Client: A tryptophan sits in a loop at this site, near strands bearing leucine and phenylalanine. The target is an acetyltransferase-like isoleucine patch superfamily enzyme from Chitinophaga ginsengisoli.

Its sequence is: MVANTKRAMEITDRINRLTFNDADEIRALFSELICKSVDKNFLLLPPFYTAGGDEIRVGRNVFINQNCTLYDLGGLDIGDDVMIGPNVSIITTGHPLDPSPRRAVTIGRPIVIEKNVWIAASTTIIGGDDRSKLSCSYRRCGHQGRSRECACWWKSRACYS

The starting 63-residue minibinder is: MLELIKNMMKKIQERIEEEEENGGDPEEIKKEKKQYKEFKKMLKNGELDELLLLVVQMMQKMM

Consultant: That tryptophan is the target's Trp118, and the binder faces the site with helices 1 and 3. All structures and outcomes here are computed, not measured.

Client: Is the binder change E14D predicted to be deleterious? Glu14, in helix 1, has no steady target contact.

Consultant: No, it is neutral, so the starting design remains the incumbent, our best so far. Asp14 lies against the target's Tyr160, while binder Leu4 loses target Asn61, perhaps an even trade.

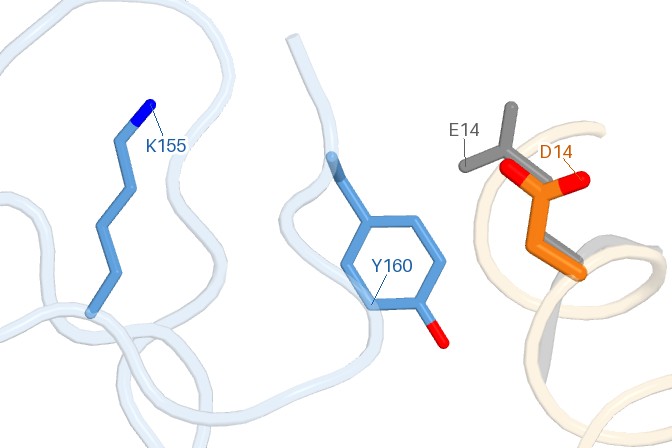
E14D is shown near target Lys155 and Tyr160, with the old side chain gray, the new one orange and target residues blue. Only one of the repeated predictions is pictured each time, with dashes for its possible hydrogen bonds; only those that persist from model to model count as bonds in the text.

Client: What does L4M do? Leu4, in helix 1, rests on the target's Leu43 and Asn61.

Consultant: It leaves predicted binding about unchanged, and the incumbent stays. The mutant's placement is uncertain, so contacts cannot explain the tie.

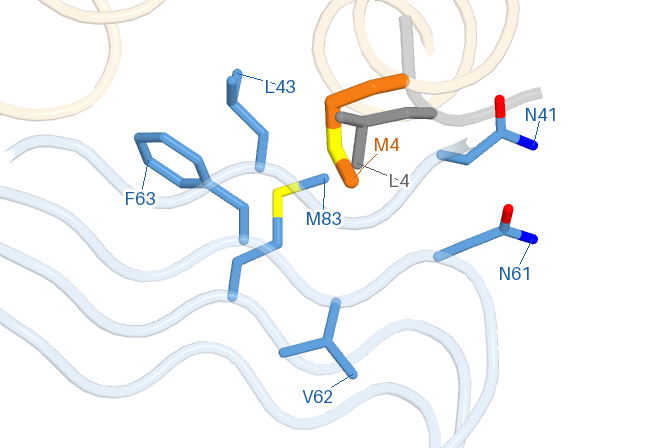
L4M is shown among target Leu43, Asn61, Phe63 and Met83.

Client: Does E3S/K10I/M59R make a stronger partner? Glu3 grazes target Asn41 and Asn61, Lys10 has no steady contact, and Met59 in helix 3 meets target Met83 and Trp118.

Consultant: No, a weaker one is predicted, with no reliable pose. A charge between those nonpolar side chains may be costly, but M59R is not tested alone.

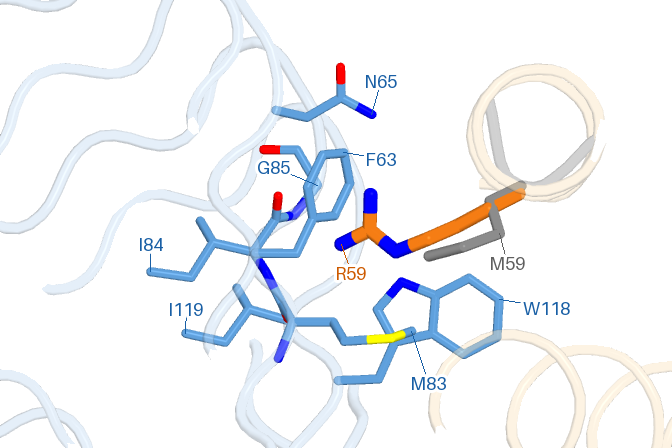
M59R is laid onto the earlier design's pose near target Phe63, Met83 and Trp118.

Client: Is E18Q/L52Y/Q60N deleterious? Glu18 in helix 1 brushes target Tyr160. In helix 3, Leu52 covers target Phe20 and Leu43, and Gln60 hydrogen-bonds to target Asn65.

Consultant: Yes, it is predicted to be, and the new contacts are unresolved. Tyrosine might crowd the leucine's space, or the shorter asparagine might miss its partner.

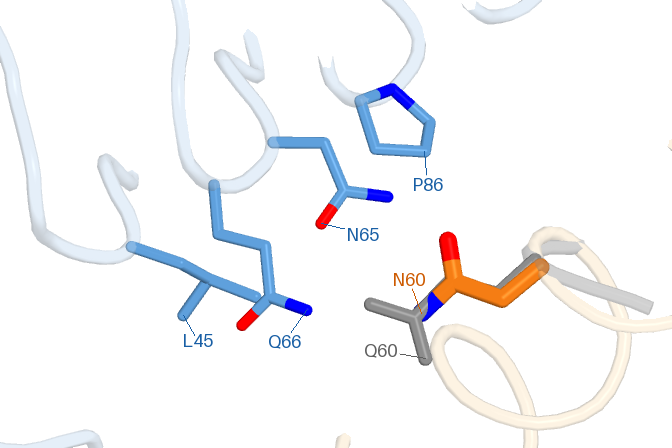
Q60N is overlaid on the earlier design's pose beside target Asn65, Gln66 and Pro86.

Client: Explain what L4S/E18F does. It replaces the leucine against target Leu43 and Asn61 and the glutamate skimming target Tyr160.

Consultant: It impairs modelled binding. No dependable pose emerges, though small, polar serine plausibly gives up leucine's hydrophobic packing. E18F could also contribute.

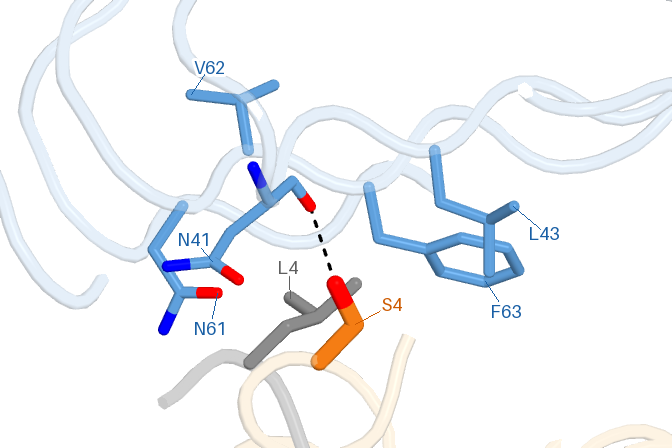
L4S is shown with target Leu43, Asn61 and Phe63.

Client: Would E3K/M8V/E14Y give the target a stronger partner? Met8 in helix 1 nestles against target Phe63 and Met83, while the glutamates make little or no contact.

Consultant: No, a weaker one by prediction, and its placement is unclear. Valine is shorter than methionine and less suited to helices, which may matter, but the three effects cannot be separated.

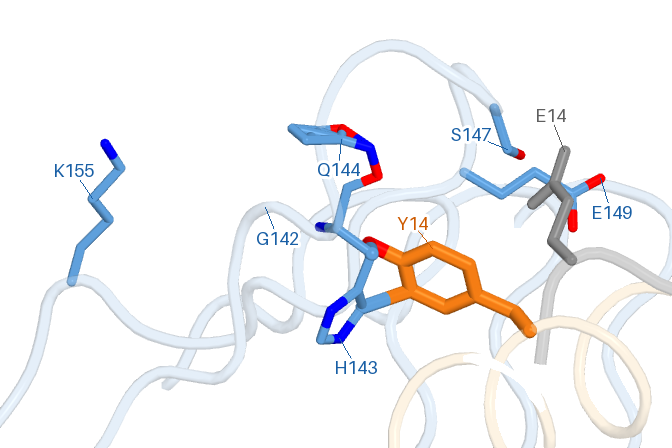
E14Y is shown near target His143, Gln144 and Lys155.

Client: Is V56I/M63S deleterious? Val56 in helix 3 touches target Phe63, and the terminal Met63 lies across target Gly85, Trp118, Ala120 and Ala121.

Consultant: No, the predicted advantage is large, and this mutant becomes the incumbent. Ile56 reaches target Leu45 as well as Phe63, while Ser63 keeps to the alanines. Isoleucine's extra carbon probably fills hydrophobic space over the strands, and serine may fit the loop more easily. Neither earns the credit alone.

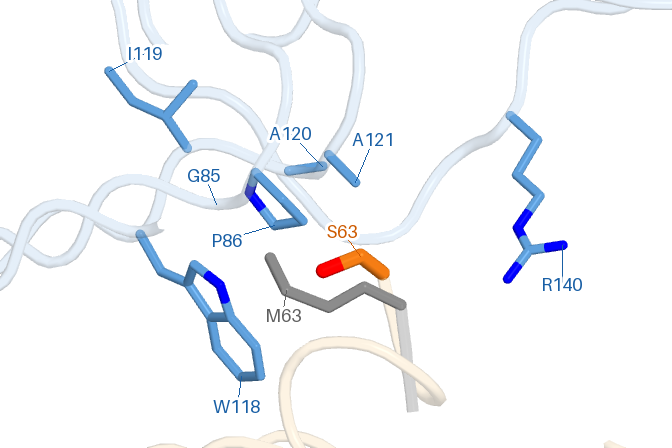
M63S is shown beside target Gly85, Trp118, Ala120 and Ala121.

Client: What does Q60D do? In this incumbent, Gln60 leans on target Pro86.

Consultant: It enhances predicted binding and is carried forward. Asp60 keeps that contact and hydrogen-bonds to target Asn65, as glutamine does in the starting design. A short carboxylate may be better placed to accept that bond here.

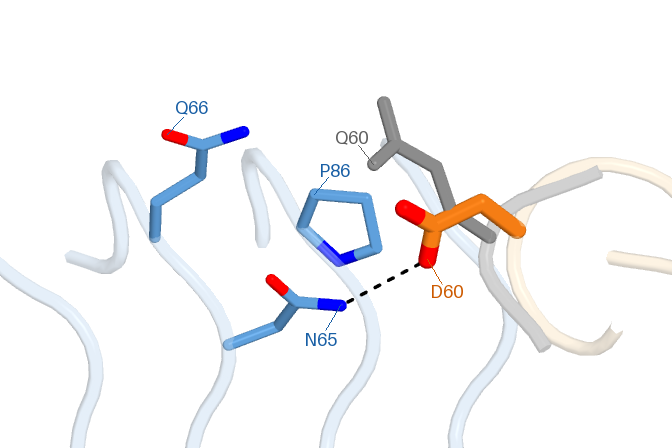
Q60D is shown with target Asn65, Gln66 and Pro86.

Client: Does Q13K make a stronger partner? Gln13, in helix 1, has no lasting target contact.

Consultant: No, an equivalent one is expected, so the incumbent stands. Lysine finds no steady partner either, which probably explains why its charge matters little.

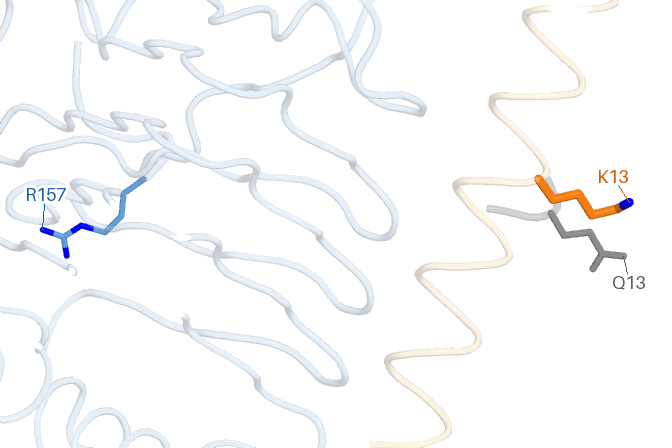
Q13K is shown with target Arg157.

Client: Is E18D/L53M deleterious? Glu18 now lacks a steady contact, and Leu53 in helix 3 sits against target Phe20.

Consultant: No, it is computed to be neutral and is not kept. Met53 retains Phe20, Asp18 hydrogen-bonds to the backbone of target Gly145, and binder Met62 settles onto target Trp118. Methionine seems a fair substitute for leucine, but added contacts need not improve a design.

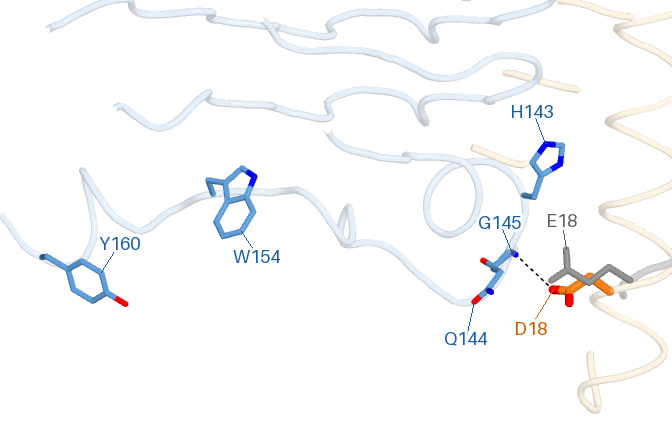
E18D is shown near target His143, Gly145 and Tyr160.

Client: Explain the effect of E14S/E18L/S63W. Neither glutamate holds the target steadily, while Ser63 hydrogen-bonds to the backbone of target Ala121.

Consultant: It greatly impairs predicted binding. Ser14 and Leu18 find no steady contacts. Trp63 spreads over target Gly85, Trp118, Ala120 and Ala121 without serine's hydrogen bond, and binder Asp60 loses target Pro86. Bulk at the terminus may unseat the end of helix 3, although the other changes could share the blame.

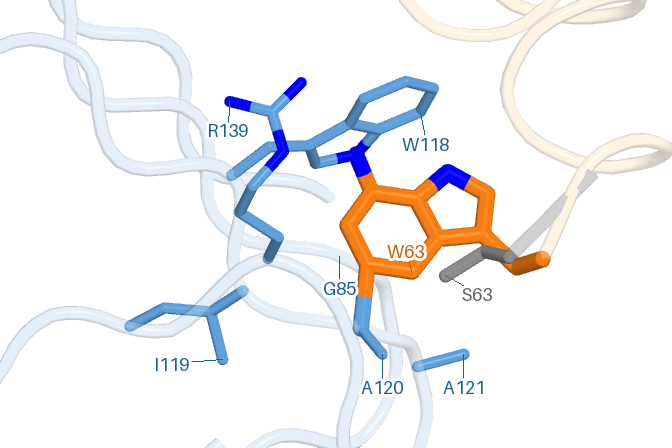
S63W is shown among target Gly85, Trp118, Ala120 and Ala121.

Client: Is the E3Q mutant a stronger partner? Glu3, early in helix 1, only skims target Asn41, Arg60 and Asn61.

Consultant: No, a weaker one is predicted. Gln3 still brushes the asparagines, but the binder shifts: its Leu4 loses packing and a backbone hydrogen bond with target Asn61, and its Asn7 loses a bond to the backbone of target Asp81. Glutamate's charge near Arg60 may help position the helix.

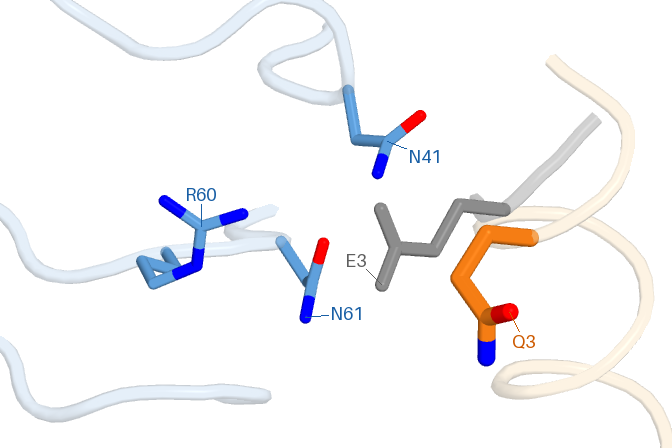
E3Q is shown beside target Asn41, Arg60 and Asn61.

Client: Is M8D/E14Y/L53V deleterious? Met8 contacts target Phe63 and Met83, Leu53 contacts target Phe20, and Glu14 has no regular partner.

Consultant: Yes, severely so in the prediction, which offers no trustworthy pose. Burying aspartate against nonpolar residues is a likely cost, and valine may reach Phe20 poorly, but neither is isolated.

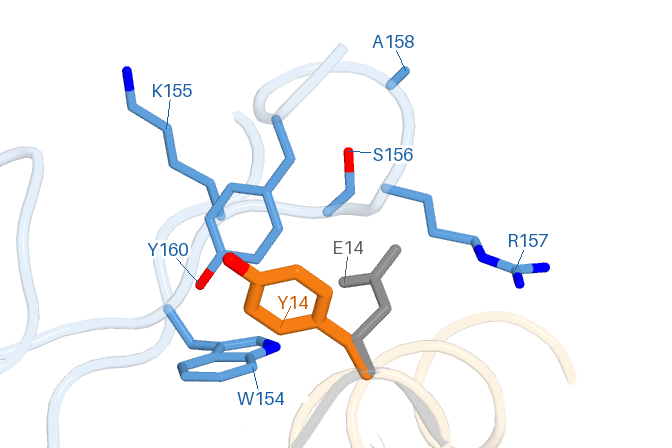
E14Y is laid onto the earlier design's pose near target Trp154, Lys155 and Tyr160.

Client: What does L53F/I56E do? Leu53 rests on target Phe20, and Ile56 on target Leu45 and Phe63.

Consultant: It sharply impairs modelled binding and leaves the pose uncertain. Glutamate would probably have to shed water against a hydrophobic patch with nothing to offset its charge. The larger ring at position 53 may add strain.

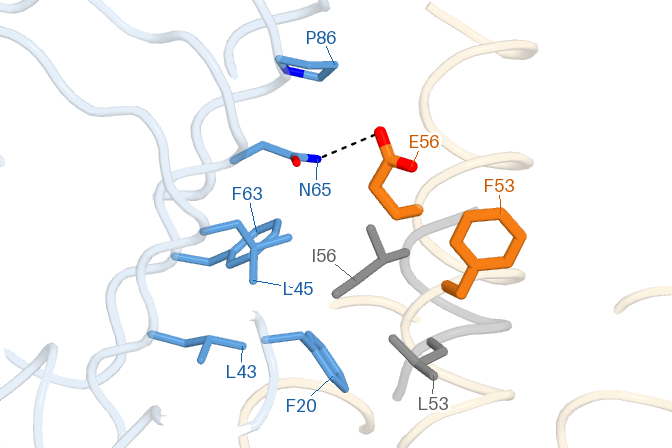
L53F/I56E is shown with target Phe20, Leu43, Leu45 and Phe63.

Client: Does I56V/D60K/S63M give a stronger partner? Ile56 meets target Leu45 and Phe63, Asp60 engages target Asn65 and Pro86, and Ser63 bonds to target Ala121's backbone.

Consultant: No, a far weaker one is expected, with no settled placement. Positions 56 and 63 revert to their starting residues, presumably undoing their joint gain, and lysine cannot accept a hydrogen bond as aspartate does.

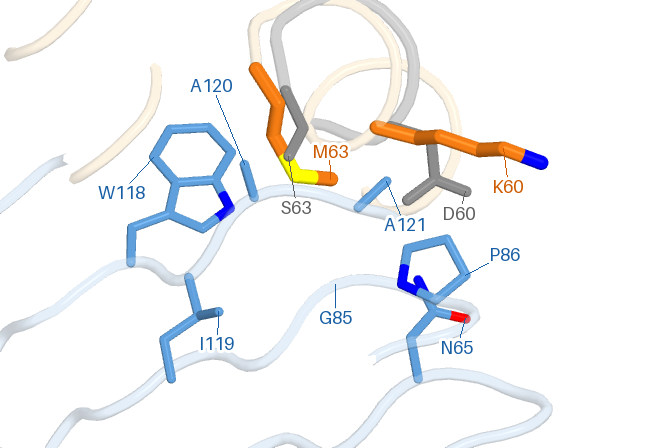
D60K/S63M is shown near target Asn65, Pro86, Trp118 and Ala121.

Client: Is K10R/R15Y/M62L deleterious? Lys10 has no steady contact, while Arg15 in helix 1 and Met62 in helix 3 just graze target Trp118.

Consultant: No, it is predicted to be advantageous and becomes the incumbent. Tyr15 and Leu62 both press against Trp118, while Arg10 stays unengaged. The binder's Leu4 and Asn7 also gain packing with target Met83, and its Glu18 forms a salt bridge with target Arg139. Enclosing the tryptophan with aromatic and aliphatic side chains plausibly helps, though the gain belongs to the set.

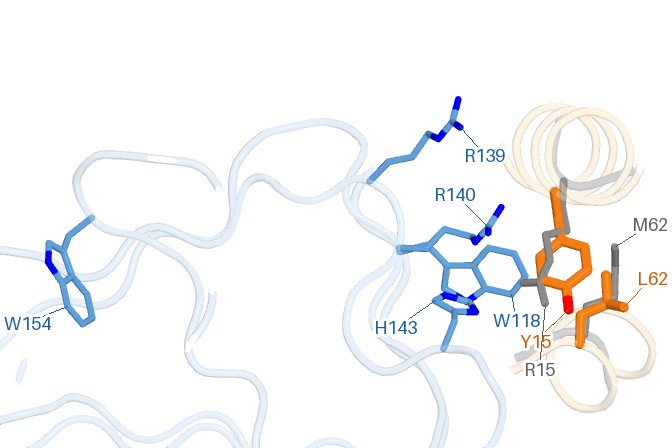
R15Y/M62L is shown with target Trp118, Arg139 and Arg140.

Client: Explain what M1S/L4Q/S63H does. Met1 makes a backbone hydrogen bond to target Asn41, Leu4 fits against target Leu43, Asn61 and Met83, and Ser63 engages target Ala120 and Ala121.

Consultant: It impairs predicted binding. Ser1 and His63 make only glancing contacts. Gln4 hydrogen-bonds to the target backbone at Asn41, Asn61 and Val62, but both it and binder Asn7 lack packing with target Met83. The new bonds may not repay the lost hydrophobic contact and loosened ends.

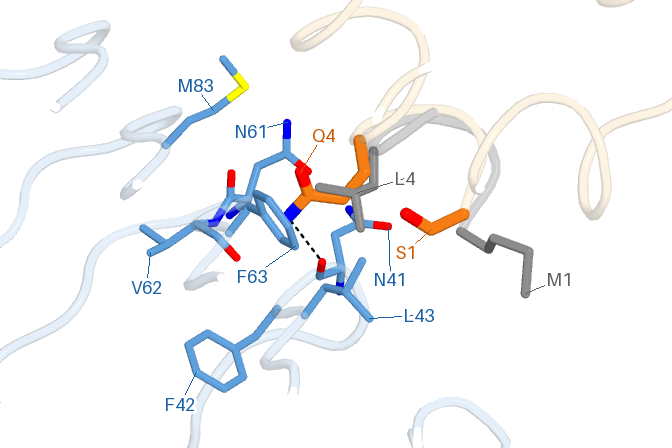
M1S/L4Q is shown among target Asn41, Leu43, Asn61, Val62 and Met83.

Client: Does L62Y make a stronger partner? Leu62 lies against target Trp118.

Consultant: No, a weaker one is predicted, so leucine stays. Tyr62 also lies against Trp118, and the contacts do not explain the loss.

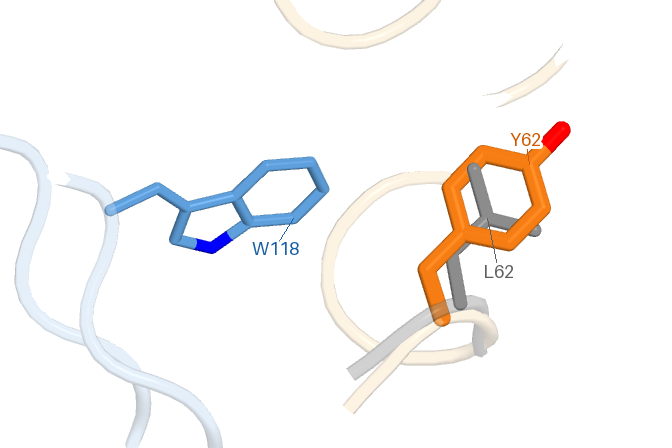
L62Y is shown beside target Trp118.

Client: Which design is best overall?

Consultant: The incumbent carrying K10R/R15Y/V56I/Q60D/M62L/M63S. It is predicted to bind far better than the start, with a confidently modelled interface.

Its sequence is: MLELIKNMMRKIQEYIEEEEENGGDPEEIKKEKKQYKEFKKMLKNGELDELLLLVIQMMDKLS

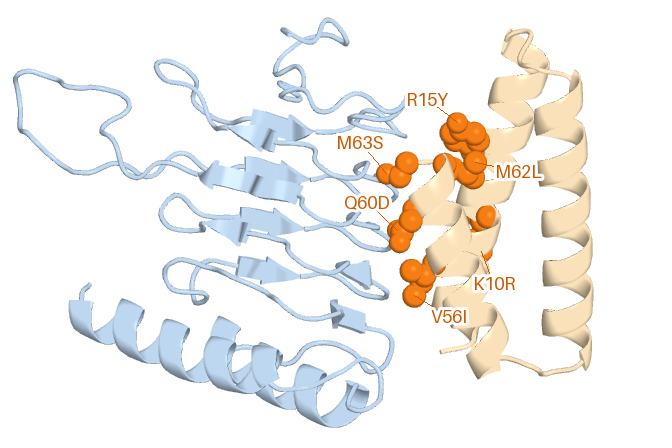
The final complex is shown with the target pale blue, the binder pale orange and side chains that differ from the start as orange spheres.

Client: What does this target want from a binder?

Consultant: The predictions favor a hydrophobic face spanning both helices. The binder's Leu4, Met8, Leu52, Leu53, Ile56 and Met59 cover the target's Phe20, Leu43, Leu45, Phe63 and Met83. Around target Trp118 sit the binder's Lys11, Tyr15, Met59 and Leu62, with leucine preferred to tyrosine at 62.

At the rim they favor well-placed polar groups. Single changes support binder Asp60, bonded to target Asn65, and binder Glu3, near target Arg60, each over glutamine. A small Ser63 bonded to the backbone of target Ala121 is supported only in combination, as are Ile56 and Tyr15.

The predictions argue against charge at binder positions 8, 56 and 59, polar side chains at 4, and bulk at 63, though each warning comes from mutants with several changes.